# Minibinder substitutions against a Bacillus SCP2 domain-containing protein

The target was an SCP2 domain-containing protein from Bacillus.

Target sequence: MDKLFARIQRECFERKHLFPILPSNPLTVLFDSNDETWMFSLSKSQMDWKKGTISSPHLHLCGTDEIFRNILLGEERLLTAVKRKDVSIFGSFRLQLQLEAILWLCKEREETVVLGRLG

Starting binder sequence: NDYLSNLSKEQWEDGQDFLKGLITESAVHSIKEGIPDATVEAVMREKAPALADAVMKAARKALN

Here is the predicted structure of the unmutated complex.
């Protein structure tokens, strides 16, 4: 999980033209699996993550570690996984869409370059 | 949990309008930072094809 969040931080901050989709105030997200819980906090100024939970997150995702890895790698869209019932998500629909956009748009460049070269 | 199927029409439309606004603001910012309009349009069509026409129309209007 650490490496996945660090990758998202790097990709989002290197693509400054996508900066307006990042929230001005921290958006707190729980990734809650049977094995472990991770908190991810996103904003224009910083991104932070830690193992463990927090009270009153803006979004709470429940699923498996595998589906969370696929979403964070940009291999699957967040709300597609929710519609398929692989992830349960709680929180504002606006913020769900914003999170999906951040994860999808910040990661897409590698998939659009050459899939055969990236492996 | 069937959360998405339980959204009202109003909640769905509000979410879609919000998302369009965020992406439009990104397009406006990119053009103001010097990225050519045509380049921004190409990126929008690649990454958000369903929204690209609406986003680019709104961004061009906001810049005029």
């Amino acid at each position: 999980m650490d490496k996945l969040f660090a990758r998202i931080q790097r990709e989002c901050f290197e693509r400054k033209h996508l900066f307006p989709i990042l929230p001005s105030n921290p958006l707190t997200v729980l990734f809650d699996s049977n094995d472990e819980t991770w908190m991810f906090s996103l904003s224009k100024s910083q991104m932070d993550w830690k193992k463990g939970t927090i009270s009153s997150p803006h979004l709470h995702l429940c699923g498996t570690d595998e589906i969370f890895r696929n979403i964070l790698l940009g291999e699957e869209r967040l709300l597609t996984a929710v519609k398929r019932k692989d992830v349960s998500i709680f929180g504002s629909f606006r913020l769900q869409l914003q999170l999906e956009a951040i994860l999808w748009l910040c990661k897409e460049r590698e998939e659009t370059v050459v899939l055969g070269r990236l492996g | 949990n069937d959360y998405l199927s339980n959204l009202s029409k109003e909640q769905w439309e509000d979410g879609q309008d919000f998302l369009k606004g965020l992406i439009t603001e990104s397009a406006v910012h990119s053009i103001k930072e010097g990225i050519p309009d045509a380049t921004v349009e190409a990126v929008m069509r690649e990454k958000a094809p369903a929204l690209a026409d609406a986003v680019m129309k709104a961004a061009r209007k906001a810049l005029n």

All structures and substitution effects came from computation, and none was measured experimentally.

## His29 to Lys and Ala48 to Phe

The mutant combining His29 to Lys with Ala48 to Phe ranked far better than the starting binder and became the reference. In binder helix 2, His29 had rested against target His17 and Pro20, whereas Lys29 lay against Lys16 and Pro20. Ala48, in a loop, had made no stable contact, but Phe48 reached target Ala101 and Leu105, plausibly burying nonpolar surface. The binder also shifted, and its Leu4 left target Val82 and Phe93. Neither substitution was tested alone, so the gain belonged to the pair.

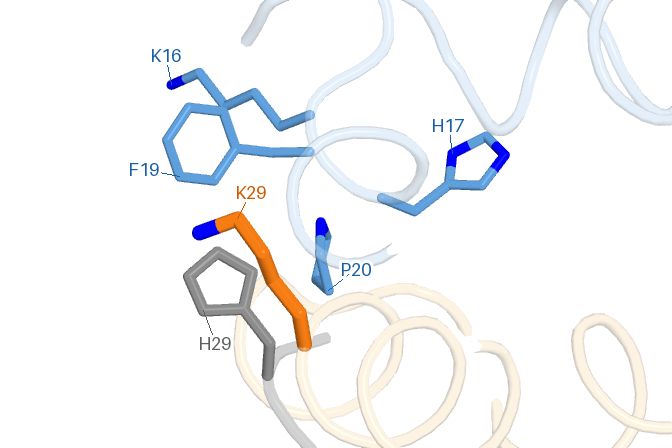
His29 to Lys, with the old side chain in gray, the new one in orange, and target Lys16, His17, Phe19 and Pro20 in blue. In every panel, a dashed line is a polar contact in that particular model; the text counts only contacts that most of the models share.

## Asp14 to His

Changing Asp14 to His was expected to reduce affinity sharply. Asp14, in helix 2, had formed a salt bridge with target Arg94, while the mostly neutral histidine found no lasting partner. New contacts elsewhere, including binder Phe48 against target Arg77 and Trp104, apparently could not make up for the lost charge pair.

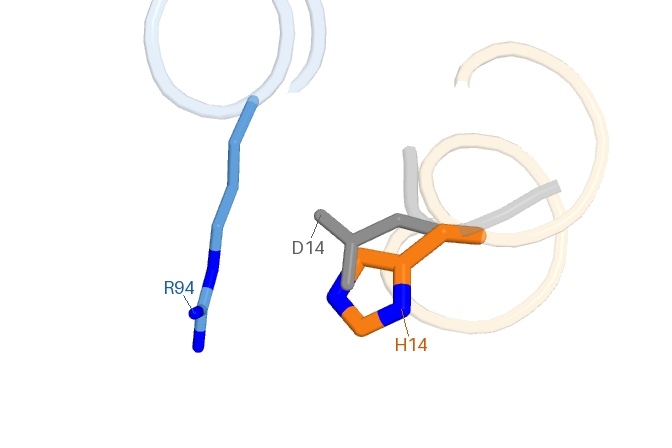
Asp14 to His, shown with target Arg94.

## Leu4 to Asp and Asp14 to Glu

With Leu4 changed to Asp and Asp14 to Glu, the binder ranked worse than the reference. Leu4, in helix 1, had leaned on target Lys83, but Asp4 held no steady contact. Glu14 kept the negative charge yet lost the bridge to target Arg94, suggesting that side-chain length mattered. Binder Tyr3 also lost its hydrogen bond and packing with target Gln96. Either substitution could have caused the decline.

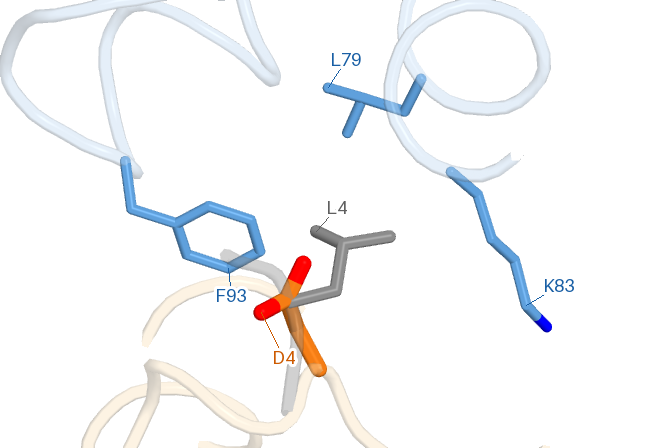
Leu4 to Asp, shown with target Leu79, Lys83 and Phe93.

## Lys29 to Ile

The Lys29 to Ile mutant ranked about level with the reference and was not kept. Isoleucine met the same target residues, Lys16 and Pro20, which suggested that hydrocarbon contact counted for more here than charge. Elsewhere, binder Glu33 gained a salt bridge to target Lys16, while binder Tyr3 lost its hydrogen bond to target Gln96.

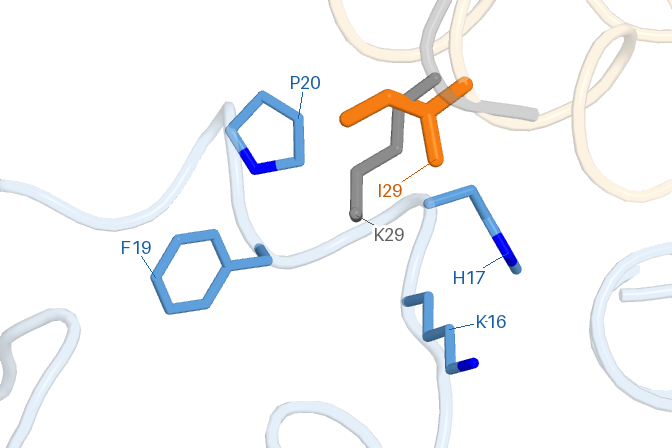
Lys29 to Ile, shown with target Lys16, His17, Phe19 and Pro20.

## Leu19 to Met

By the model, Leu19 to Met made binding less likely. Leu19, in helix 2, had sat against target Leu97, and methionine kept that contact while extending to Ala101. The broader contact did not explain the decline. Possible costs were the ordering of a more flexible side chain and the loss of the hydrogen bond from binder Tyr3 to target Gln96, although that loss had been tolerated in the Ile29 mutant.

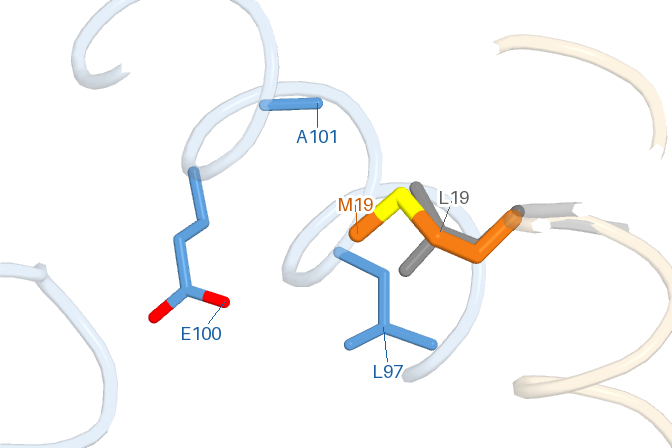
Leu19 to Met, shown with target Leu97, Glu100 and Ala101.

## Lys47 to Leu

Lys47 to Leu was expected to reduce affinity. In the reference, this helix 3 lysine lay against target Trp104 and Leu105, and its backbone formed hydrogen bonds to target Arg77 and Trp104. Its side chain also bonded to the Trp104 backbone. Leucine preserved the packing and the Arg77 bond but lost the hydrogen bonding to Trp104, the likely source of the penalty.

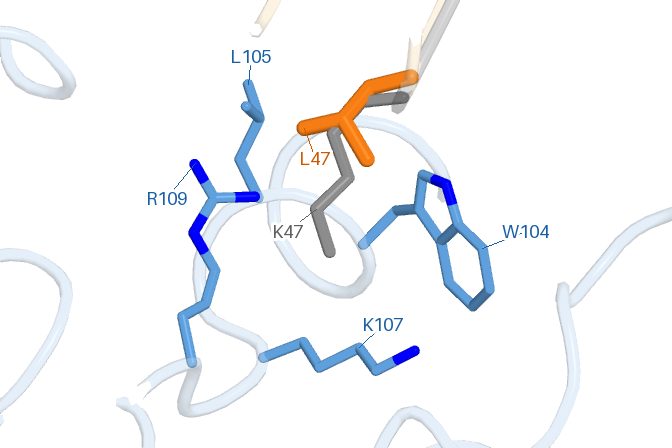
Lys47 to Leu, shown with target Trp104, Leu105, Lys107 and Arg109.

## Thr39 to Ile

Changing Thr39 to Ile left predicted affinity essentially unchanged, and the reference stood. Thr39, in helix 3, had no consistent contact with the target, and isoleucine only grazed target Leu118. The position seemed too peripheral for extra hydrophobic bulk to matter.

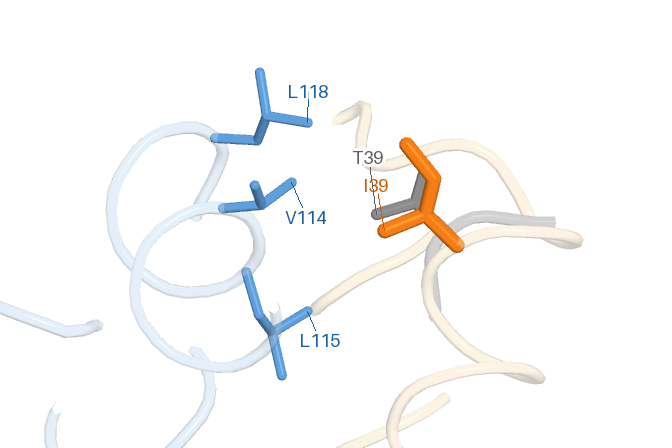
Thr39 to Ile, shown with target Val114, Leu115 and Leu118.

## Phe18 to Gln and Ile23 to Val

The mutant carrying Phe18 to Gln and Ile23 to Val was far less likely to bind, by the model. Within helix 2, Phe18 had lain against target Arg94 and Gln98, while Ile23 only brushed target Ile21. The mutant could not be placed reliably on the target, so its contacts were unknown. Loss of the aromatic ring was the more plausible cause, but the substitutions were not separated.

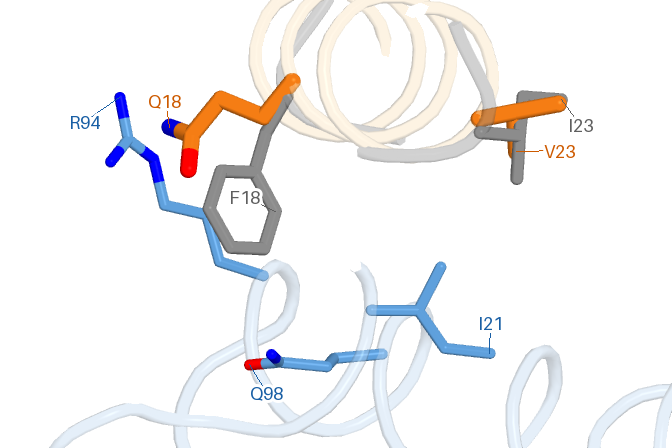
Phe18 to Gln and Ile23 to Val, with the mutant overlaid on the reference pose beside target Ile21, Arg94 and Gln98.

## Glu33 to Leu

Glu33 to Leu was expected to enhance affinity, and this mutant became the reference. The helix 2 glutamate had scarcely reached target Lys16, whereas leucine settled against both Lys16 and His17. Binder Lys29 traded target Lys16 for His17, and binder Leu4 and Phe48 gained contacts with target Val82 and Trp104, respectively. A lysine's hydrocarbon stem and a histidine's ring both offer packing surface, which probably suited leucine better than a loosely placed carboxylate.

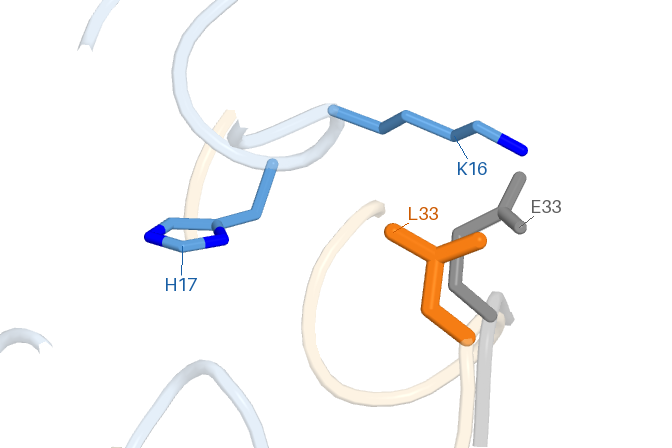
Glu33 to Leu, shown with target Lys16 and His17.

## Glu25 to Lys

The ranking hardly moved with Glu25 to Lys, so glutamate stayed. Both side chains reached from helix 2 to target Pro20, and no other contacts changed. Since proline is uncharged, the contact probably relied on the methylene groups that glutamate and lysine share.

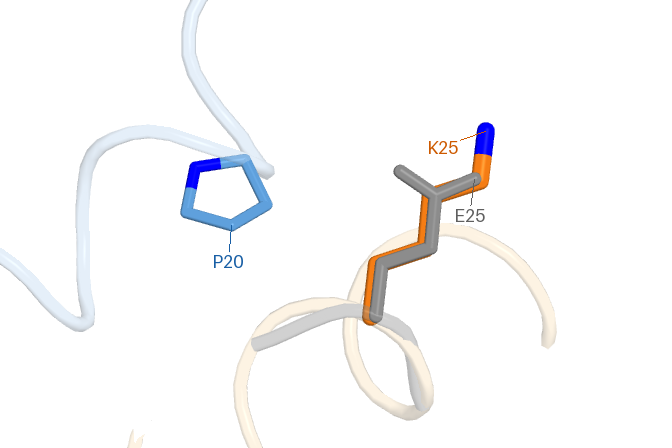
Glu25 to Lys, shown with target Pro20.

## Pro36 to Val

The Pro36 to Val mutant ranked far worse than the reference. Pro36, in the loop between helices 2 and 3, had no stable target contact, and valine only skimmed target Val113. However, the binder moved, and its Lys47 lost the hydrogen bonds to target Arg77 and Trp104. New contacts, including a salt bridge from binder Asp37 to target Arg15, did not compensate. Proline's restricted backbone may have held the loop in a shape that positioned helix 3.

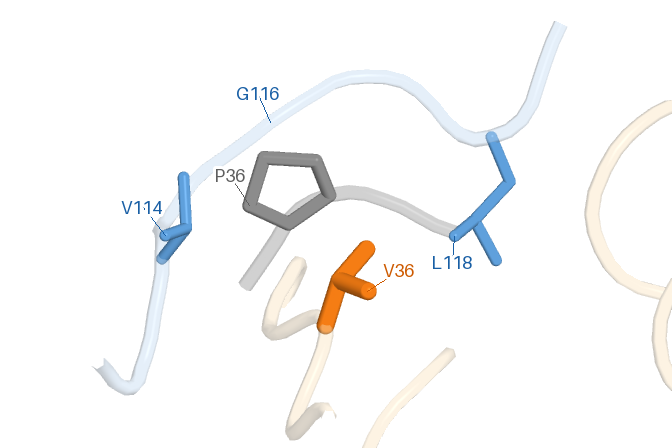
Pro36 to Val, with the old binder overlaid on the new pose beside target Val114, Gly116 and Leu118.

## Asp14 to Arg

A large reduction in affinity was expected from Asp14 to Arg. The salt bridge to target Arg94 disappeared, Arg14 made no persistent contact, and binder Leu19 came away from target Leu97. Repulsion between the arginines may have contributed, but the loss shared by the His, Glu and Arg mutants at this position was the bridge itself.

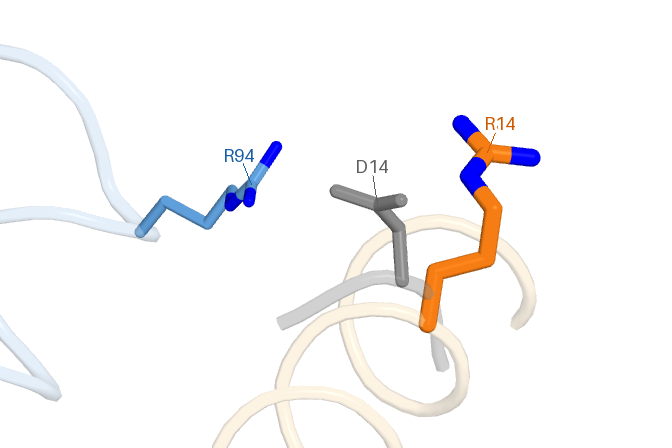
Asp14 to Arg, shown with target Arg94.

## Asp2 to Gln

By the model, Asp2 to Gln left the binder about as likely to bind, and it was not adopted. Asp2, in helix 1, had no regular partner on the target. Glutamine made only glancing contact with target Ile89, Phe90, Gly91 and Gln96, apparently too little to matter.

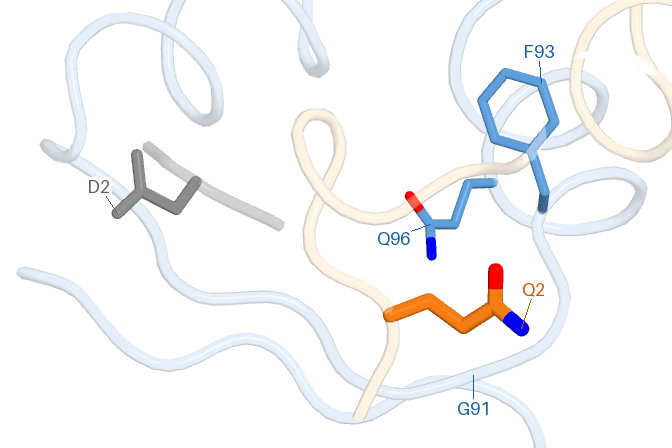
Asp2 to Gln, with the old binder overlaid on the new pose beside target Gly91, Phe93 and Gln96.

## Leu33 to Phe

Changing Leu33 to Phe gave a mutant that ranked worse than the reference. Phenylalanine met target Lys16 and His17 just as leucine had, so the contacts offered no explanation. The larger, flat ring may simply have fitted this surface less well.

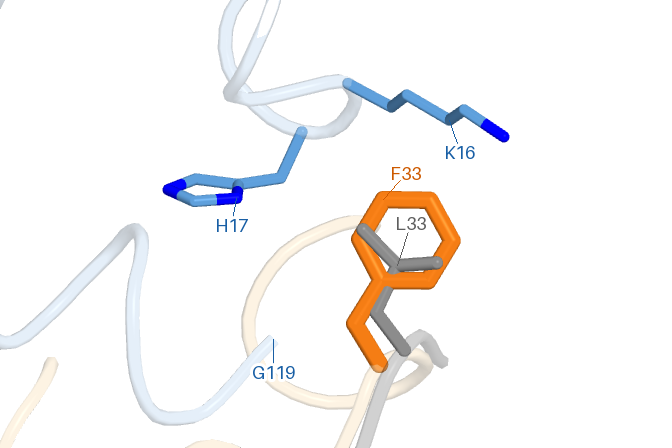
Leu33 to Phe, shown with target Lys16, His17 and Gly119.

## Glu25 to Arg

No appreciable change in affinity was expected from Glu25 to Arg, and the reference was retained. Arginine rested on target Pro20, as glutamate and lysine had. This supported the inference that a long side chain of either charge could supply the contact.

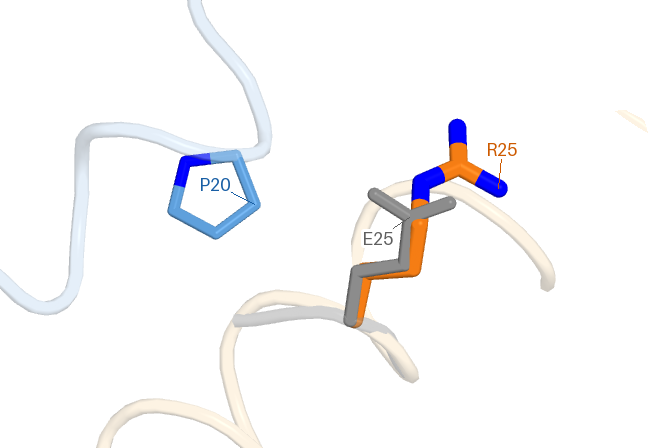
Glu25 to Arg, shown with target Pro20.

## Ser26 to Tyr

Ser26 to Tyr made binding more likely, by the model, and was carried forward. Ser26, in helix 2, had formed a hydrogen bond to the backbone of target His17. Tyrosine gave that up and instead spanned target His17, Leu18 and Leu105. Nearby, binder Ser30 gained a hydrogen bond to target His17, while binder Ile35 and Lys29 gained contacts with target His17 and Lys16, respectively. The ring's packing and these neighboring gains probably outweighed the lost bond.

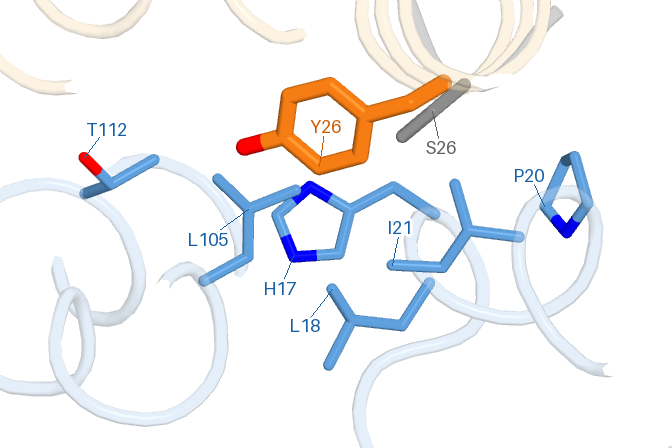
Ser26 to Tyr, shown with target His17, Leu18, Pro20, Ile21, Leu105 and Thr112.

## Ser26 to Tyr, His29 to Lys, Glu33 to Leu and Ala48 to Phe together

The best design overall carried these four substitutions. It ranked far better than the starting binder, and its interface was predicted with confidence.

Final binder sequence: NDYLSNLSKEQWEDGQDFLKGLITEYAVKSIKLGIPDATVEAVMREKFPALADAVMKAARKALN

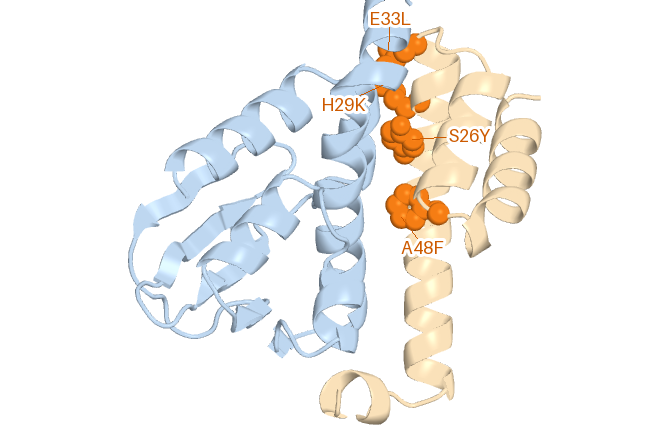
The whole final complex, with the target in pale blue, the binder in pale orange and the side chains that differ from the start as orange spheres.

The predictions favored a largely nonpolar face on binder helix 2. Phe18, Leu19 and Leu22 together covered target Arg94, Leu97, Gln98 and Ile21, while binder Trp12 and the loop residue Leu7 met target Phe93. Around target His17, tyrosine was preferred to serine at binder position 26, and leucine to either glutamate or phenylalanine at 33. Binder Phe48 added an aromatic contact with target Ala101, Trp104 and Leu105, though its benefit was seen only together with Lys29.

The favored polar residues on the binder were a short acid at position 14, paired with target Arg94, and a lysine at 47, hydrogen-bonded to the backbone of target Trp104. Charge mattered little beside target Pro20, where binder position 25 accepted Glu, Lys or Arg and position 29 accepted Lys or Ile. The substitutions at binder positions 2 and 39 were also neutral.

The predictions argued against replacing binder Asp14, stripping the amine from Lys47, exchanging Leu19 for methionine, or shrinking Phe18 and Ile23 together. They also favored keeping Pro36, which appeared to support the interface through the shape of its loop despite having no steady contact with the target.